# Reading a nanobody interface on an Entamoeba proteasome subunit

The target is a protein chain from the proteasome endopeptidase complex of Entamoeba, a machine that breaks down proteins. The site is a patch of strands, bordered by loops and a helix, and the binder is a 124-residue nanobody. Every structure and binding outcome here comes from a model's prediction, not from an experiment.

Target sequence: MEFTHNAYQPISLGTTIIGVVYNGGVLLGADGRTSMGSIVVNRCKNKIRMVSDSIGMCTAGTAAHSETIGDYVKHALRMYTAQTGEEPTVLAAATSIKNIIYGNKSFLSSSVVCGGYDPVNGATLYRILQSGAMKQDDICVGGSGSTYIWGYCDAHFKKNMTFEEAKQFIVTAVSLAIYRDGSSGGIIHTVNITAEGVQSEFITGDKVPVPQN

Starting nanobody: QVQLQESGGGLVQAGGSLRLSCAASEHTFSIRTAGWFRQAPGKEREFVAAINLDVDHEYYADSVKGRFTISRDNAKRTQYLQMSSLKPEDTAVYYCAAARGGTFWRKEETYDYWGQGTQVTVSS

Modelled complex:
Amino acid sequence: MEFTHNAYQPISLGTTIIGVVYNGGVLLGADGRTSMGSIVVNRCKNKIRMVSDSIGMCTAGTAAHSETIGDYVKHALRMYTAQTGEEPTVLAAATSIKNIIYGNKSFLSSSVVCGGYDPVNGATLYRILQSGAMKQDDICVGGSGSTYIWGYCDAHFKKNMTFEEAKQFIVTAVSLAIYRDGSSGGIIHTVNITAEGVQSEFITGDKVPVPQN
Amino acid sequence: QVQLQESGGGLVQAGGSLRLSCAASEHTFSIRTAGWFRQAPGKEREFVAAINLDVDHEYYADSVKGRFTISRDNAKRTQYLQMSSLKPEDTAVYYCAAARGGTFWRKEETYDYWGQGTQVTVSS
């Protein structure tokens, strides 16, 4: 038996994060597990935060880094609104995240799915990788669980989904990751972002779908 | 069942401040959204402020941004509305509200629990 011991090991989100653009907005999804190495420390951790009224951020990586990125971006966007009188665009939020990650990539261990609604570009979604690379897409996945769900996402994602279709897609994708990834687990959290507002849901233990063969 | 009770209302001069409190019963389930609404005489009830705890975000009506601050102390099961720079048009009955889910914060019909209301009167 090998003892692996790291006194400085940060708390990891150990995460599956996902977002999709659908015909009514953006739907973000994540599992609730937090771990320290292979030790599970939280089964209900919230990995999705709003950084403005209509822009959300899913985070994967270390919990401390992810929370710090979120706090900084939220403050930066509030200052932007105070100075300009304008609500930030999703691109502005994603760019702020990118700059933080890129400027600190030697010691940050976080990746992000950023999405939401703004009146300039409508519903949009960005992936920011741990390297700081940023890409806009209609579907973005991240975290350790993403390796287990790409086949499902490639086979089942379609443009112009309804809310119900997008919710089913995300819940199924995150459920597959929870089933297969030792680092993903807990609950499924979804956040729906539209021009009309933001709605969130938690799917708890007895409501997590059983993956089907 | 959760019951909500507001306190802190009253009469205040324009430019003044008030802090409203809203306490939940001792048998409270987890609240995921906390909100404040108000109803002026002859008008429909309107959104004032909310915290969505699921996504860690505070929302404000445009008419109160920069003047009102919502907060919540989960340990005390109490939500607050700090009102400053009050205007005569802020005169209304203020209601606290709560939801078990991360509800659409602006839509009163999505809130599960409501207080009885407290009167705030702002004199010119």

Numbering runs sequentially along each chain, without an antibody scheme. The site includes target strand residues I48 to S52 and G197 to S200, with D53 in a loop and K74 on the helix. Each candidate is made from the working design, the best so far, and compared with it. Edited residues always belong to the binder.

## CDR2 and CDR3 along the target strands

What follows from D54P with R106L? In CDR2, D54 hydrogen-bonds to target S200, rests against F202 and reaches N46 through a backbone hydrogen bond. R106, in CDR3, has no stable partner.

Prediction: The candidate ranks worse, and the model cannot place it reliably. Proline removes a hydrogen-bonding side chain and constrains the backbone, a plausible cause, though R106L may contribute.

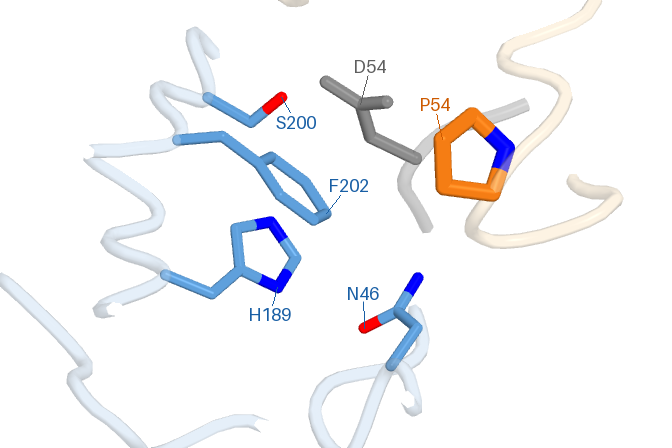
D54P overlaid on the earlier pose near target N46, S200 and F202, with the old side chain gray, the new one orange and the target blue. Only one of the repeated predictions is pictured each time, with dashes for its possible hydrogen bonds; the text counts only contacts that most of the models share.

How does D54Q fare with D56Y? D54 bonds to target S200, while D56 forms a salt bridge with target R49 and a backbone hydrogen bond to K74.

Prediction: Predicted binding is reduced, and the pose is uncertain. Both edits remove a negative charge, and tyrosine cannot replace the salt bridge, which may explain the loss.

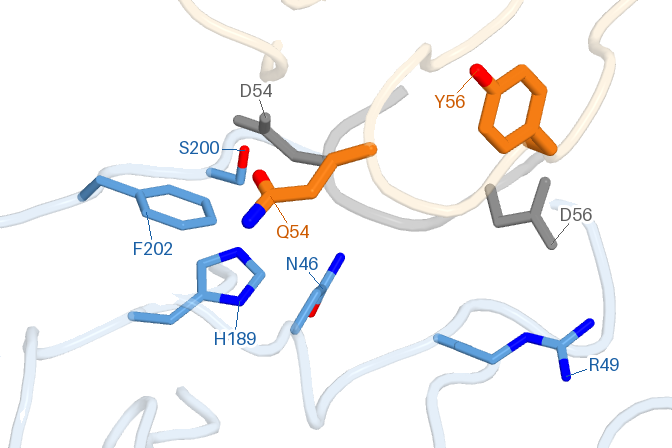
D54Q and D56Y overlaid on the earlier pose near target N46, R49 and S200.

What about V55E with G102Y? V55 nestles against target R49, M50 and V191 and pairs its backbone with M50. In CDR3, G102 makes a similar backbone bond with target S200.

Prediction: This pair scores below the working design, with no dependable pose. A charge in valine's partly greasy niche could be costly, as could a ring where the backbones approach closely.

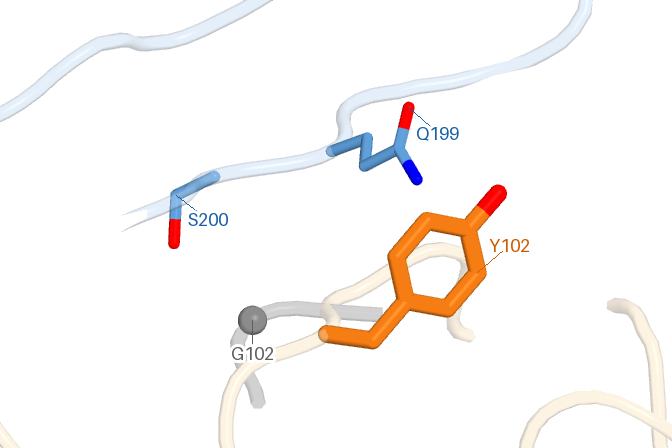
G102Y overlaid on the earlier pose beside target Q199 and S200.

Suppose the edits are V55R and D56N. Both original residues meet target R49, the valine by packing and the aspartate by charge. What happens?

Prediction: The change is computed to be unfavorable, and docking becomes uncertain. It puts a positive charge near R49 while removing that residue's acidic partner, so repulsion is a reasonable suspect.

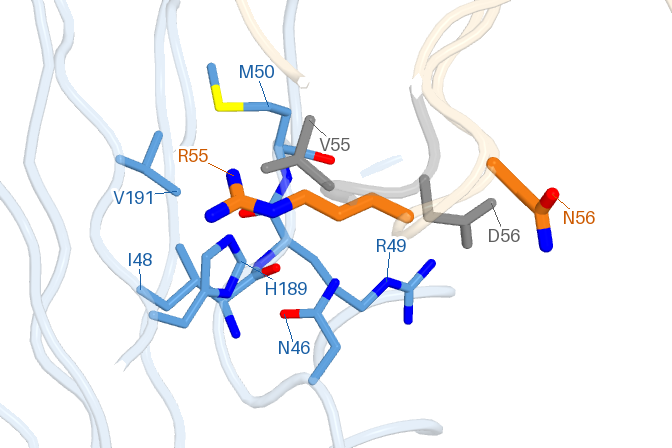
V55R and D56N overlaid on the earlier pose among target R49, M50 and V191.

Where do D54V and F104L lead? D54 bonds to target S200, and the CDR3 ring of F104 lies along target G197, V198 and Q199.

Prediction: The candidate ranks worse and finds no settled position. Valine has no side-chain hydrogen bond to offer and leucine covers less strand, so either could be responsible.

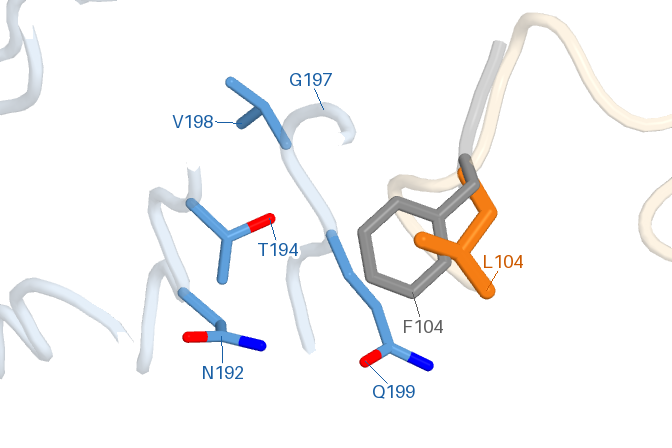
F104L overlaid on the earlier pose beside target G197, V198 and Q199.

What is the effect of V55P with G102N? The original residues bond backbone to backbone with target M50 and S200, respectively.

Prediction: Predicted binding falls, and the placement is unreliable. Proline lacks a backbone NH, and asparagine adds bulk where glycine had none, so both strand contacts may suffer.

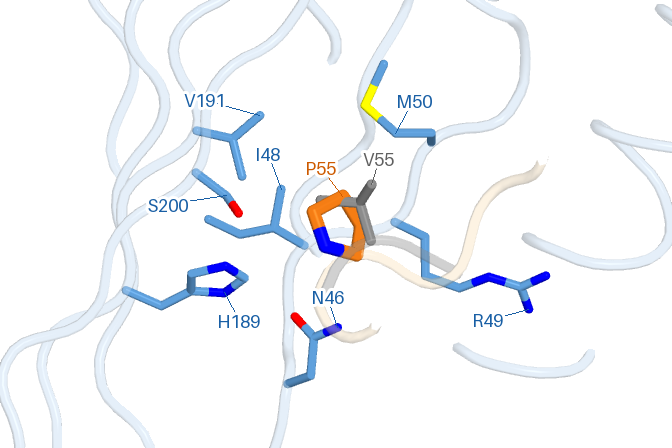
V55P among target R49, M50 and V191.

## Around target D53 and the V198 strand

How do H57Y and Y59L compare? In CDR2, H57 lies against target M50, S52 and D53, hydrogen-bonding to the backbone of S52 and D53 and also to D53 and K74. Y59 leans on target D53.

Prediction: The candidate ranks better and becomes the working design, carrying both edits. Y57 gives up the bonds to S52 and K74, keeps those to D53, and extends its packing to V51 and K74. L59 still touches D53. Elsewhere, binder T103 meets target Q199, and binder R106 forms a salt bridge with D53. The larger ring at 57 probably fills the surface more fully, though its effect is not isolated.

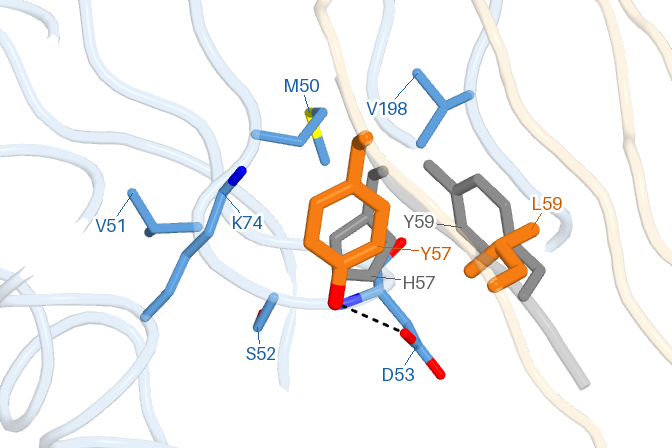
H57Y and Y59L near target M50, V51, S52, D53 and K74.

What comes of L59Y with T103V? L59 touches target D53, and T103, in CDR3, rests on target Q199.

Prediction: The pair scores far below the working design and has no trustworthy pose. Tyrosine was accommodated at 59 in the starting design, so suspicion falls more on T103V. Valine keeps threonine's shape but lacks its hydroxyl, which might matter to the loop.

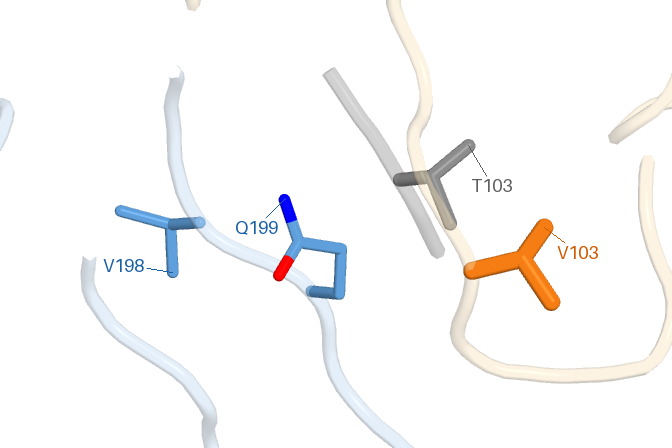
T103V beside target V198 and Q199.

What happens with R32I and D56E? In the working design, R32 of CDR1 hydrogen-bonds to the backbone of target S200, and D56 pairs with target R49.

Prediction: Predicted binding is greatly reduced, with the pose left unresolved. Isoleucine cannot make arginine's side-chain bond. Glutamate keeps the charge at 56, but its extra length may misplace it.

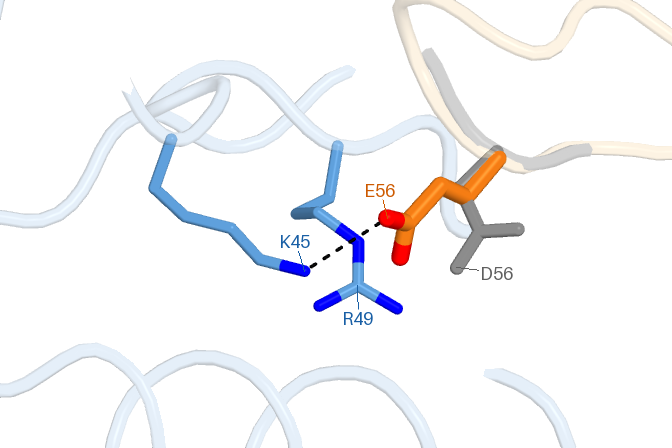
D56E near target K45 and R49.

How does CDR3 respond to T103V with W105Y? T103 contacts target Q199, and W105 sits against target V198.

Prediction: This candidate ranks far worse, and the model cannot settle on a complex. A smaller ring may cover V198 less well. T103V has now appeared in two steep losses, which implicates it without proving its role.

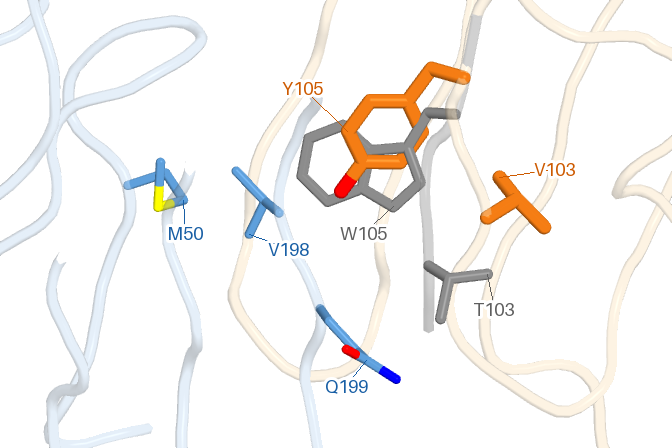
T103V and W105Y overlaid on the earlier pose near target V198 and Q199.

What of D54Q with G102A? Both original residues hydrogen-bond to target S200, and D54 also touches F202.

Prediction: The edits are computed to be strongly unfavorable, leaving the binder's position in doubt. Even a methyl group could crowd the strand or disfavor a bend that glycine allows. Glutamine, longer than aspartate and uncharged, may also fit poorly.

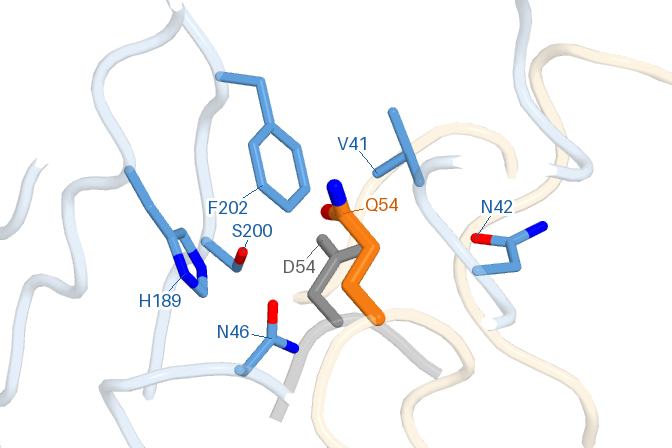
D54Q overlaid on the earlier pose near target N46, S200 and F202.

Where do L59I and T103H leave the design? L59 lies against target D53, and T103 against target Q199.

Prediction: The result scores far below the working design, without a credible pose. Histidine is polar but bulky, so polarity alone may not suffice at 103. Isoleucine's branching near the backbone could also disturb position 59.

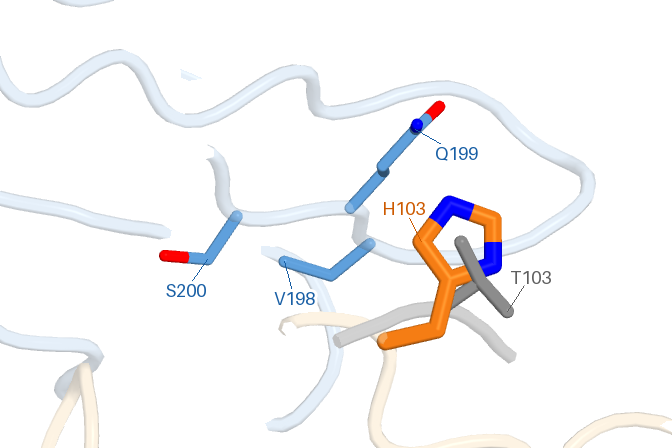
T103H beside target V198, Q199 and S200.

## CDR1 and the edges of the site

What follows from R32K with R106L? R32 bonds to the backbone of target S200, and R106 forms a salt bridge with target D53.

Prediction: Predicted binding drops sharply, and no clear pose emerges. Leucine cannot form the salt bridge. Lysine preserves the charge at 32 but not arginine's flat, hydrogen-bonding tip, so both edits may count.

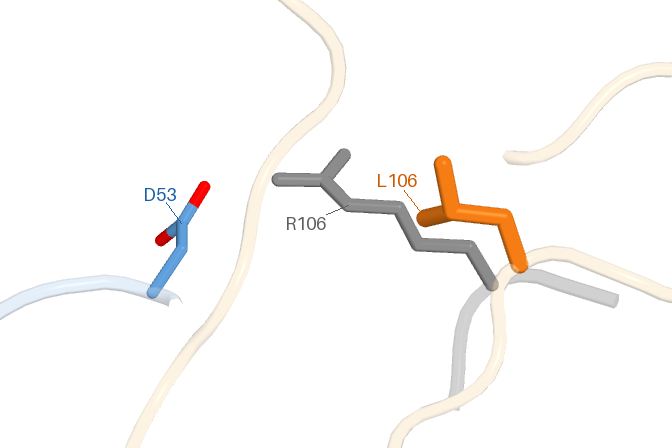
R106L overlaid on the earlier pose near target D53.

How do R32Q and F104L fare? R32 reaches the backbone of target S200. F104 now covers target E196 and G197 and pairs its backbone with V198.

Prediction: They rank far worse, with uncertain docking. Glutamine is shorter than arginine, and leucine lacks a flat aromatic face, so contact with this strand may weaken from both loops.

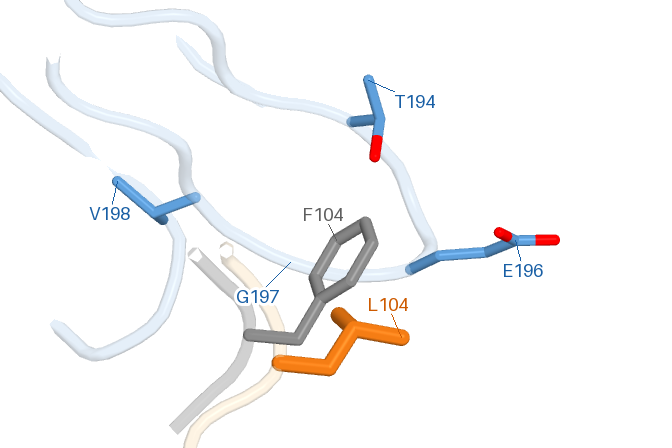
F104L overlaid on the earlier pose beside target E196, G197 and V198.

What results from T33Q with L59Y? T33, in CDR1, makes no lasting contact with the target, while L59 touches target D53.

Prediction: The candidate ranks far better, and both edits pass into the working design. Q33 also stays clear of the target, and Y59 leans on D53, so the direct contacts do not explain the gain. Elsewhere, binder N52 gains a hydrogen bond to target S200, F104 settles against V198, and K107 forms a salt bridge with E196. The T103–Q199 packing and the R106–D53 salt bridge are lost. Q33 may reposition the loops, and Y59 may suit this setting better than leucine, but neither edit is tested alone.

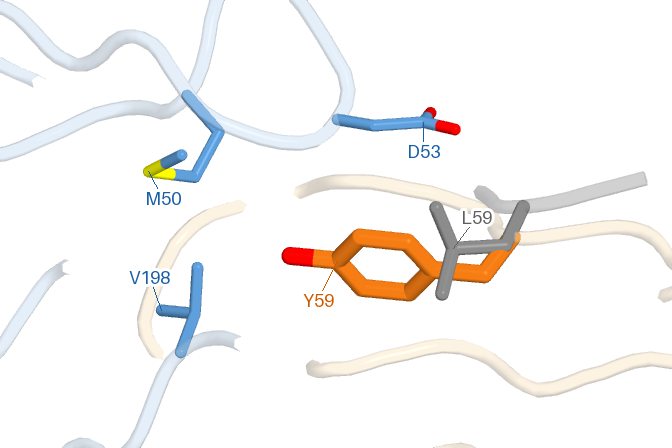
L59Y near target M50, D53 and V198.

What is the outcome of R32Y with T103P? R32 now rests against target V41, and T103 only grazes target V198.

Prediction: Predicted binding is much reduced, so the working design stands. Y32 has no stable target contact, and P103 only brushes V198 and Q199. Binder E58 gains a salt bridge with target R78, but the N52–S200, F104–V198 and K107–E196 contacts disappear. Proline may reshape CDR3, or losing arginine may let the binder shift.

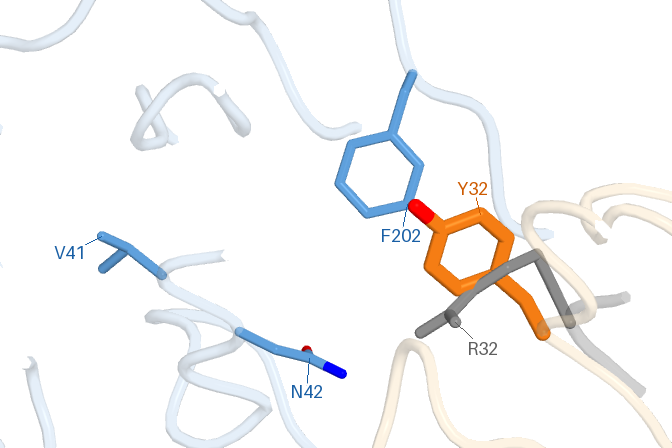
R32Y near target V41, N42 and F202.

## The whole interface

The best design is the one made by T33Q with L59Y. It differs from the start only by T33Q and H57Y, since position 59 is tyrosine again. It ranks far above the start, and its interface is predicted with confidence.

Final nanobody: QVQLQESGGGLVQAGGSLRLSCAASEHTFSIRQAGWFRQAPGKEREFVAAINLDVDYEYYADSVKGRFTISRDNAKRTQYLQMSSLKPEDTAVYYCAAARGGTFWRKEETYDYWGQGTQVTVSS

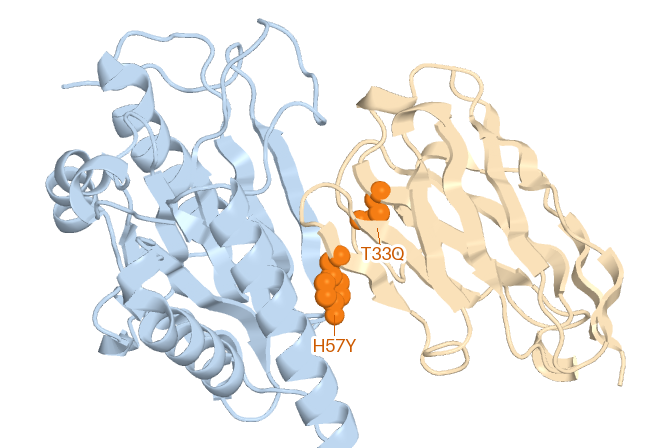
The final complex, with the target pale blue, the binder pale orange and side chains that differ from the start as orange spheres.

Because the edits come in pairs, preferences at single positions are inferences. The predictions favor a binder that makes backbone bonds to two target strands, through a compact, nonpolar V55 at M50 and a minimal G102 at S200. Short acidic side chains suit positions 54 and 56, with D54 bonding to target S200 and D56 pairing with R49, despite the nearby like charge of D71.

Aromatic rings supply broad coverage: Y57 across target M50 to D53 and K74, Y59 against D53, and F104 along E196 to Q199. At the edges, binder F29 meets target N42, R32 meets V41, polar N52 bonds to S200, and positive K107 pairs with E196. Q33 belongs to the favored combination without steadily touching the target.

The predictions argue against charge or proline at 55, any added bulk at 102, smaller side chains at 104 or 105, and replacing R32, D54, D56 or T103. Every candidate that alters one of these positions ranks worse, even when the substitution looks chemically mild.